Client: My target is a pyridoxamine 5'-phosphate oxidase family protein from Intrasporangiaceae. Where does my antibody Fv sit on it?

Target: MSVKVELSELGEAMGHHDYAFLVCLGEERPHVLGVRPRLDGDRLLVDRIGSTATRLVGEHRGVTFVFPPREAGDRSLLVDGTVTDIGDGELVVTPEGAVLHRPA

Starting Fv: VH: EVQLVQSGAEVKKPGASVKVSCKASGYTFTDYAIHWVRQAPGQGLEWIGGIAPKTGLEFYRRKFQGRVTMTADTSTSTVYMELSSLRSEDTAVYYCARLKNPLSFEAYWGQGTLVTVSS VL: DVQVTQSPSSLSASVGDRVTITCRSSESLKDEDGKDLLSWYLHKPGKAPQLLIYEASNRASGVPDRFSGSGSGTDFTLTISSLQPEDFATYYCQQYLLPPSTFGQGTKVEIK

Predicted complex (target, then binder):
């Protein structure tokens, strides 16, 4: 079901995907938004996050990126991380784990 | 009633640091972010940043990156803002505020703290 | 950054006048629910700012109905239908859609 991706290989894994969904812990449901994260050193950066996402990550720093596959049958990339700060609406996330995942 | 009470006025020299406190009462401290906004003489309001007390997550205006640090002490319901490497243009009244967000229909402001930076 | 720009920078008016202040945003302030995340504040020297309007058009608690907000997307207006002596102040719009949360440069309303 899932294949571990070493964090040192995260940049290459991300290169097979066009965009992601950022998943934040919400009050009743996850809060989900489409994003184009970029990797800068060992950090994931997301521009232009809104006030709802800002509030929710202030309540719980754990987030997940879901990178959909380009083609049906390909694996998704799931990256878990912790938000470390926000500067001018740029979300900074330290990745903690990543997997390639195929639908059941 | 919601109150935000700030520490008193400060006079500092260029290159020094200032730490302003903001004690919150009348609500559950960890439920709302506290923002910092300043007004220099003859200027408008300028948003500096904020802190989410539940996790300590800071969010700030990048022009202050490296010079501003915000902390929250949940045991005393107090937020602190420290601004370092002070310059004369940092002279301003500094406000803490619980600003409007999508889930709040109210805004509350501290009384303001004058910080004067002069040689 | 989302920029908000107010017009005019200042105006002179008499008690009883209708006053109109505009705020233009560099990009749409609509959130995913279609709400316009723009607020208006009143600020007097020596006092903390006071929230007047949120979500472009909703009056905050205790704000007199002579204050109204309108507009959508990028263009917003604060209207004071009949200016009162206590309304001489500086007014700010603020966007709170995207950090950094930015204020307009302010509009000073002075007595003629």
């Amino acid at each position: 079901m899932s294949v571990k991706v070493e964090l040192s290989e995260l940049g290459e894994a991300m290169g097979h995907h066009d965009y992601a969904f950022l998943v934040c812990l919400g009050e009743e449901r996850p809060h989900v938004l489409g994003v184009r994260p970029r990797l800068d050193g060992d950090r994931l950066l997301v521009d232009r996050i809104g006030s709802t996402a800002t509030r929710l990550v202030g309540e719980h720093r754990g987030v997940t990126f879901v990178f959909p596959p380009r083609e049906a049958g390909d694996r998704s990339l799931l990256v878990d991380g912790t938000v470390t700060d926000i500067g001018d609406g740029e979300l900074v996330v330290t990745p903690e784990g990543a997997v390639l995942h195929r639908p059941a | 009633e919601v109150q935000l009470v700030q520490s008193g006025a400060e006079v500092k020299k260029p290159g020094a640091s200032v730490k302003v406190s903001c004690k919150a009462s009348g609500y559950t401290f960890t439920d709302y972010a506290i923002h910092w906004v300043r007004q220099a003489p003859g200027q408008g309001l300028e948003w500096i940043g904020g802190i989410a007390p539940k996790t300590g997550l800071e969010f700030y205006r990048r022009k202050f990156q490296g010079r501003v640090t915000m902390t929250a002490d949940t045991s005393t319901s107090t937020v602190y803002m420290e601004l370092s490497s002070l310059r004369s243009e940092d002279t301003a009244v500094y406000y803490c505020a619980r600003l409007k967000n999508p889930l709040s229909f109210e805004a509350y402001w501290g009384q303001g703290t004058l910080v004067t930076v002069s040689s | 950054d989302v920029q908000v720009t107010q017009s005019p920078s200042s105006l002179s008016a008499s008690v009883g006048d209708r006053v109109t202040i505009t705020c233009r945003s560099s990009e749409s302030l609509k959130d995913e629910d279609g709400k316009d995340l723009l607020s208006w504040y009143l600020h007097k020297p020596g006092k903390a700012p006071q929230l007047l309007i949120y979500e472009a058009s909703n009056r905050a608690s205790g704000v007199p109905d002579r204050f109204s907000g309108s507009g959508s997307g990028t263009d917003f207006t604060l209207t004071i239908s009949s200016l009162q002596p206590e309304d001489f102040a500086t007014y700010y719009c603020q966007q709170y859609l995207l950090p950094p949360s930015t204020f307009g440069q302010g509009t000073k309303v002075e007595i003629k």

Consultant: It is modelled against the target's helix around Ser51 to Glu59 and the strand and turn from Val83 to Glu90. HC and LC mark the antibody's heavy and light chains, each numbered sequentially. All structures and binding outcomes here are computer predictions, not measurements.

Client: What does lysine in place of HC Leu57 do?

Consultant: Predicted binding is greatly reduced. This CDR-H2 leucine nestles between helix and strand, against target Val57, Gly58, Arg61, Val83, Asp85 and Ile86. The mutant has no reliable placement, perhaps because a charge suits that partly greasy patch poorly.

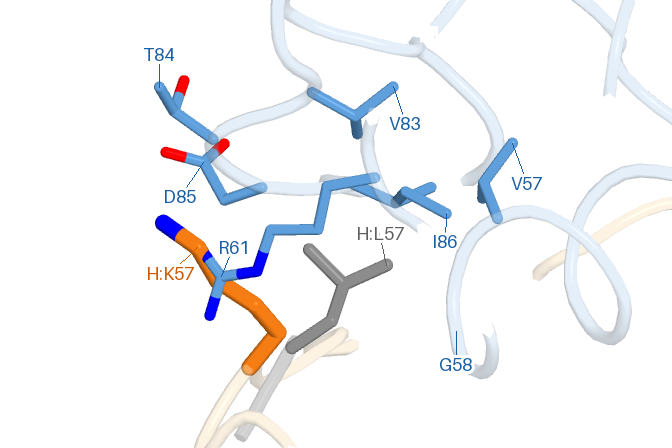
Lysine (orange) in place of HC Leu57 (gray), with target residues including Val57, Arg61 and Val83 in blue. These views use one predicted model apiece and draw its polar contacts as dashes; the text counts only contacts that most of the models share.

Client: And phenylalanine in place of HC Thr55, with lysine in place of HC Leu103?

Consultant: The modelled interface deteriorates sharply. HC Thr55 hydrogen-bonds to the backbone of target Gly58, while HC Leu103 rests on target Arg55. With both replaced, no dependable pose emerges, and this mutant cannot separate their effects.

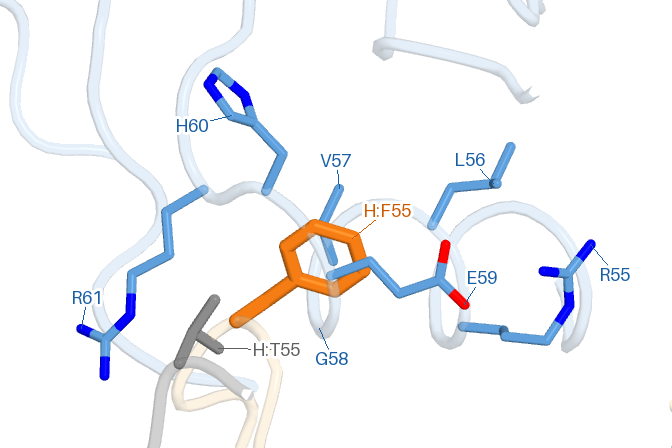
Phenylalanine in place of HC Thr55, with target Arg55 through Arg61.

Client: What about phenylalanine in place of HC Thr55 alone?

Consultant: It is predicted to be very harmful by itself, leaving the docking uncertain. Threonine fits closely against target Gly58, Glu59 and Arg61; phenylalanine lacks its hydroxyl and is probably too bulky.

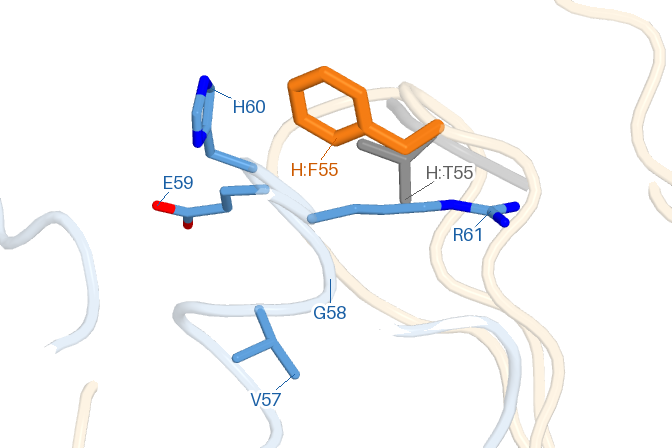
Phenylalanine in place of HC Thr55, beside target Gly58 and Glu59.

Client: Glutamate in place of HC Pro102?

Consultant: Predicted affinity increases, making this the current lead. The CDR-H3 proline only grazes target Ser51 and Thr52. Glutamate hydrogen-bonds to Thr52 and forms a salt bridge with Arg55, so a carboxylate seems to complement this face of the helix.

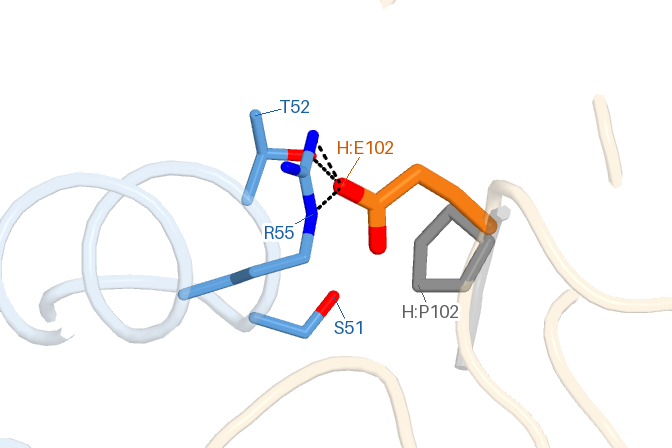
Glutamate in place of HC Pro102, with target Ser51, Thr52 and Arg55.

Client: Phenylalanine in place of both HC Thr55 and LC Pro99?

Consultant: That is predicted to destabilize the complex severely, with no trustworthy pose. LC Pro99 lies against target Gly50 and Gly89 in the current lead, but the HC substitution could explain the loss alone.

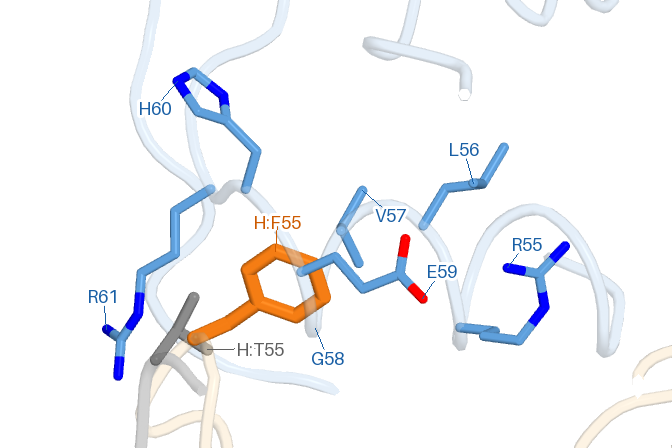
Phenylalanine in place of HC Thr55, near target Gly58 and Arg61.

Client: How about glutamine in place of LC Pro99?

Consultant: The modelled interface improves, and glutamine is carried forward. This CDR-L3 position trades packing on those glycines for light touches on target Ile49, Thr54, Ile86, Asp88 and Gly89. Such faint contacts don't explain the gain.

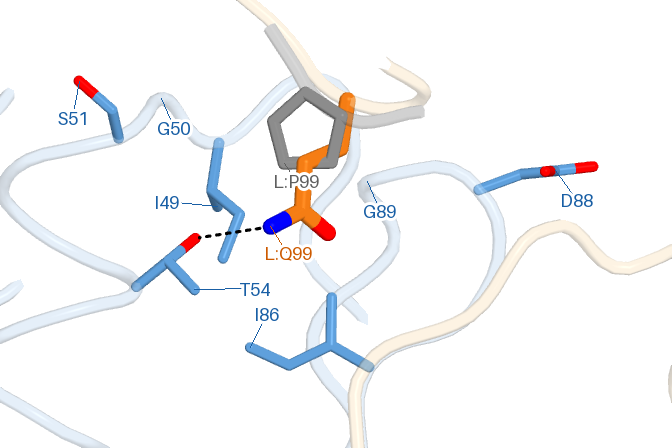
Glutamine in place of LC Pro99, among target Gly50, Thr54 and Gly89.

Client: On that background, phenylalanine in place of HC Thr55?

Consultant: Predicted affinity decreases steeply again, without a credible pose. The ring presumably still cannot fit where threonine bonds to target Gly58.

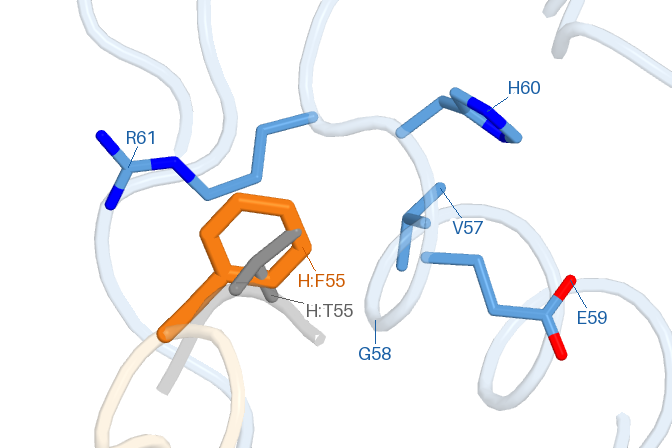
Phenylalanine in place of HC Thr55, with target Val57 through Arg61.

Client: Leucine in place of HC Glu102, plus threonine in place of LC Glu32?

Consultant: Predicted binding is much reduced. Leucine still touches target Arg55 but loses the salt bridge and the Thr52 contact, while threonine gives up a glancing contact with target His31. The lost bridge is the likelier cause, though it isn't isolated.

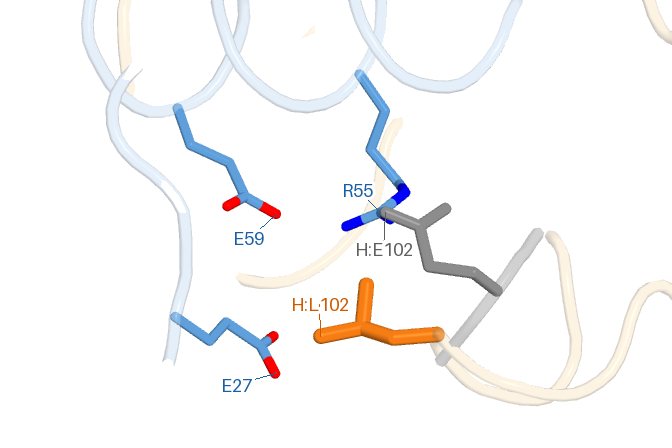
Leucine in place of HC Glu102, with target Glu27, Arg55 and Glu59.

Client: Glycine in place of HC Leu57?

Consultant: The modelled interface deteriorates badly, and the mutant cannot be placed reliably. Glycine has no side chain to cover target Val57 and Val83, and may also loosen the loop.

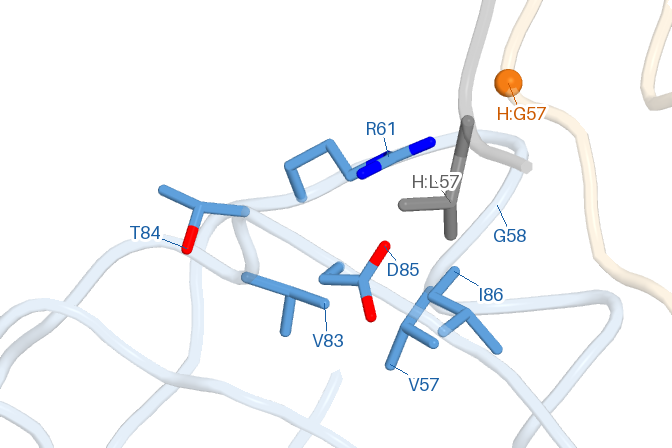
Glycine in place of HC Leu57, facing target Val57, Val83 and Asp85.

Client: And glycine in place of HC Lys54?

Consultant: It is predicted to be harmful. Lysine leans on target Glu59, whereas glycine keeps no stable contact. Both that packing and a positive charge near the acid may contribute.

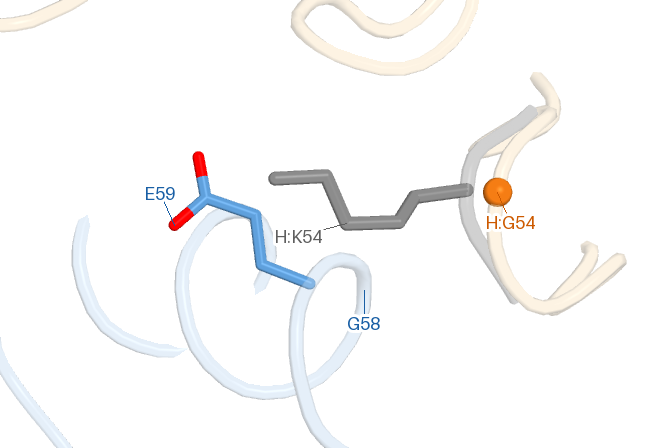
Glycine in place of HC Lys54, near target Gly58 and Glu59.

Client: Leucine in place of HC Glu58, with lysine in place of HC Leu103?

Consultant: Together they are predicted to stabilize the complex, and both join the current lead. HC position 58 keeps its backbone hydrogen bond to target Ile86. Lysine, like the leucine before it, lies against target Arg55, despite their matching charges. A new salt bridge from HC Arg61 to target Asp88 may help, but neither substitution can be credited alone.

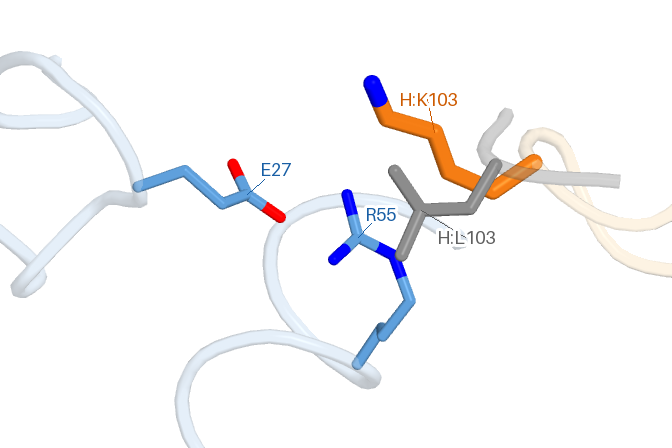
Lysine in place of HC Leu103, with target Glu27 and Arg55.

Client: Methionine in place of HC Phe59, and glutamate in place of LC Leu98?

Consultant: Predicted affinity decreases. Methionine retains the contact with target Ile86, and glutamate adds a salt bridge to the existing packing on target Arg48. The contacts leave the decline unexplained.

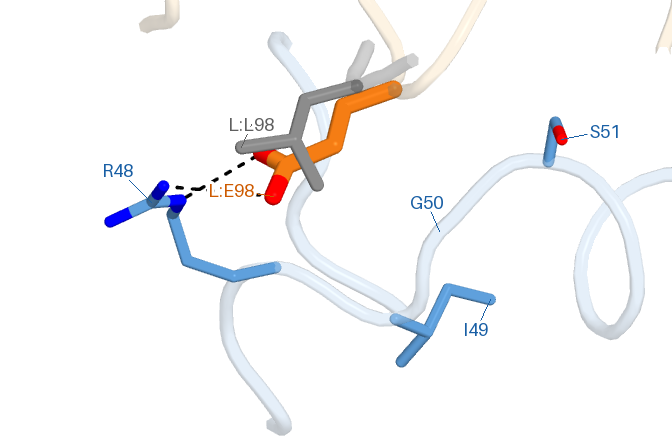
Glutamate in place of LC Leu98, beside target Arg48 through Ser51.

Client: Alanine in place of HC Thr55, again with methionine in place of HC Phe59?

Consultant: Predicted binding is reduced. Alanine bonds to target Gly58 through its backbone, but lacks threonine's hydroxyl and Glu59 contact; methionine still meets target Ile86. HC Leu57 exchanges target Arg61 for Ile86. New links from HC Lys103 to target Glu27 and LC Glu32 to target Thr52 apparently don't compensate. Either substitution could be responsible.

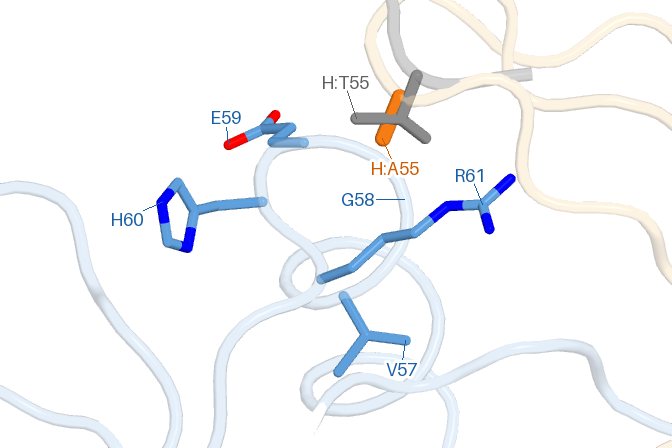
Alanine in place of HC Thr55, with target Gly58, Glu59 and Arg61.

Client: Glutamate in place of HC Gly56, with phenylalanine in place of HC Leu57?

Consultant: The pair is predicted to destabilize the complex. Glutamate preserves the backbone bond to target Arg61, and the ring additionally reaches Thr84 and Ile86. However, HC Lys54 and Thr55 lose packing around the helix end, suggesting that the extra bulk displaces the loop.

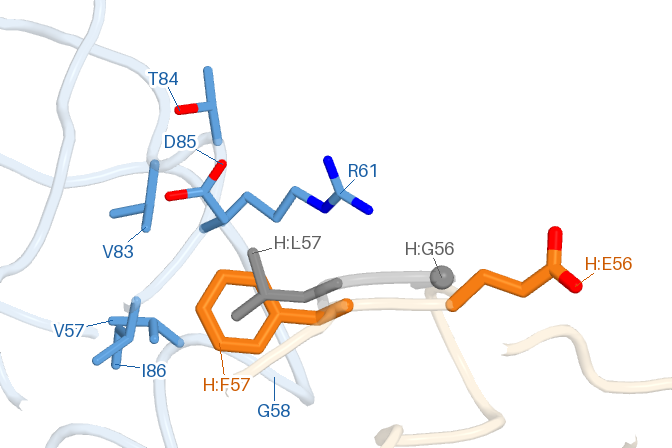
Glutamate and phenylalanine in place of HC Gly56 and Leu57, near target Arg61 and Val83.

Client: Aspartate in place of HC Lys103?

Consultant: Predicted binding is essentially unchanged, so lysine stays. Aspartate gains a salt bridge to target Arg55 but sits near the like-charged Glu27, and HC Arg61 loses its bridge to target Asp88. These effects may cancel.

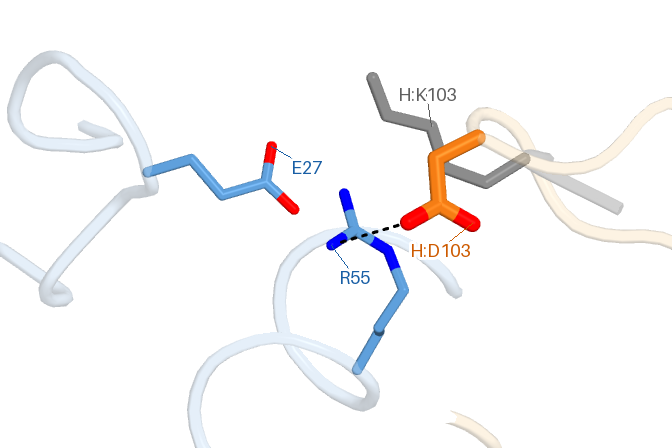
Aspartate in place of HC Lys103, with target Glu27 and Arg55.

Client: Arginine in place of HC Thr55, and leucine in place of HC Glu102?

Consultant: This is predicted to be very harmful, with no convincing pose. Arginine may crowd threonine's spot beside target Arg61, and leucine cannot reproduce glutamate's polar bonds to target Ser51, Thr52 and Arg55. Their shares are unknown.

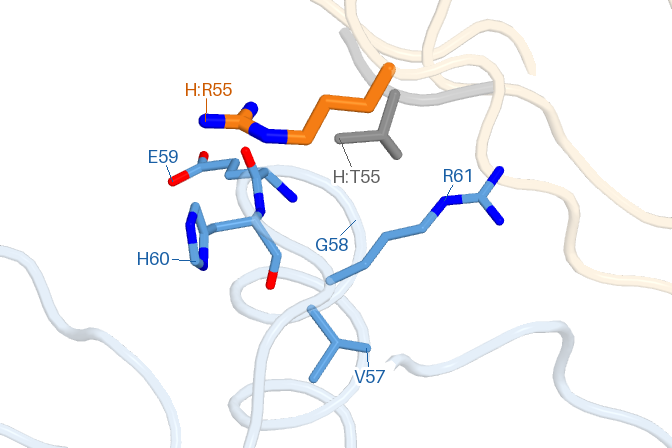
Arginine in place of HC Thr55, near target Gly58 and Arg61.

Client: Histidine in place of LC Pro100?

Consultant: Predicted affinity decreases sharply, and the placement becomes uncertain. Proline sits against target Asp88, and its rigid ring may hold CDR-L3 in shape.

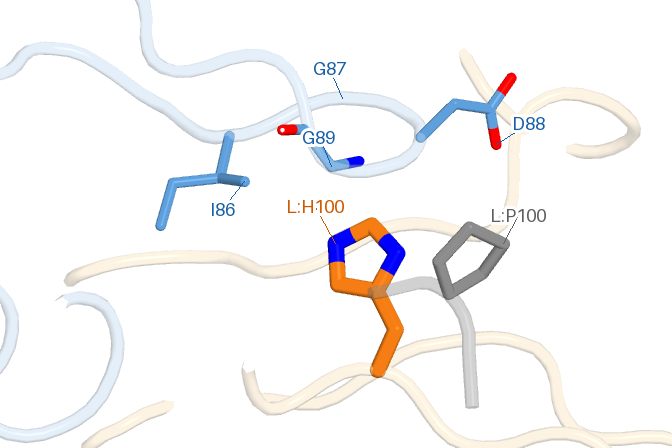
Histidine in place of LC Pro100, with target Ile86 through Gly89.

Client: Aspartate in place of HC Glu102, with isoleucine in place of LC Leu98?

Consultant: Predicted binding is improved, and both are kept. The shorter acid retains the bonds to target Thr52 and Arg55, dropping Ser51 but packing against Arg55, while isoleucine still meets target Arg48. HC Leu57 gains target Ile86, and HC Arg61 loses its Asp88 bridge. The fit may be snugger, through either substitution.

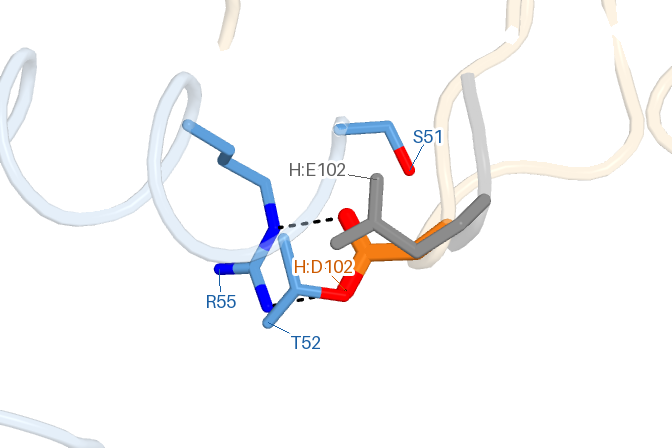
Aspartate in place of HC Glu102, with target Ser51, Thr52 and Arg55.

Client: Which design ranks highest overall?

Consultant: That mutant, with a confidently modelled interface and predicted binding far above the start. It differs by HC Leu58, Asp102 and Lys103, and LC Ile98 and Gln99.

Its sequence: VH: EVQLVQSGAEVKKPGASVKVSCKASGYTFTDYAIHWVRQAPGQGLEWIGGIAPKTGLLFYRRKFQGRVTMTADTSTSTVYMELSSLRSEDTAVYYCARLKNDKSFEAYWGQGTLVTVSS VL: DVQVTQSPSSLSASVGDRVTITCRSSESLKDEDGKDLLSWYLHKPGKAPQLLIYEASNRASGVPDRFSGSGSGTDFTLTISSLQPEDFATYYCQQYLIQPSTFGQGTKVEIK

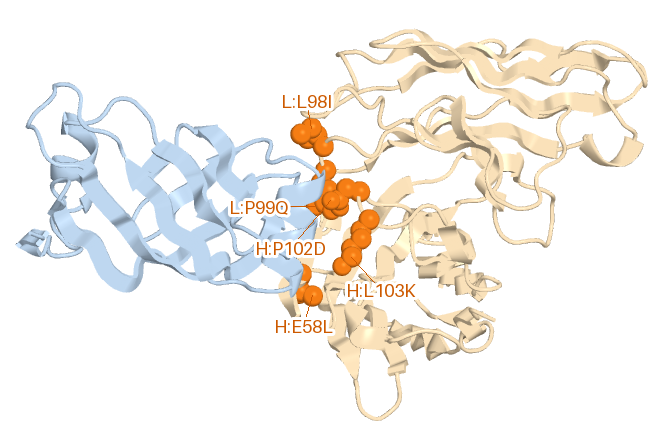
The whole final complex, target pale blue and binder pale orange, with side chains differing from the start as orange spheres.

Client: So what does this target want from a binder?

Consultant: The predictions favor a close-fitting CDR-H2: HC Lys54 against target Glu59, small, hydroxyl-bearing HC Thr55 at target Gly58, and aliphatic HC Leu57 between helix and strand. The backbones of HC Leu58 and Tyr60 pair with target Ile86, while HC Arg62 bridges to target Glu90 and LC Glu27 to target Arg48. They also favor an acid at HC 102 facing target Thr52 and Arg55, glutamine at LC 99 and proline at LC 100. HC 103 accepts either charge.

They argue against bulk at HC 55, lysine or glycine at HC 57, glycine at HC 54 and histidine at LC 100, and against assuming that an extra salt bridge improves predicted binding.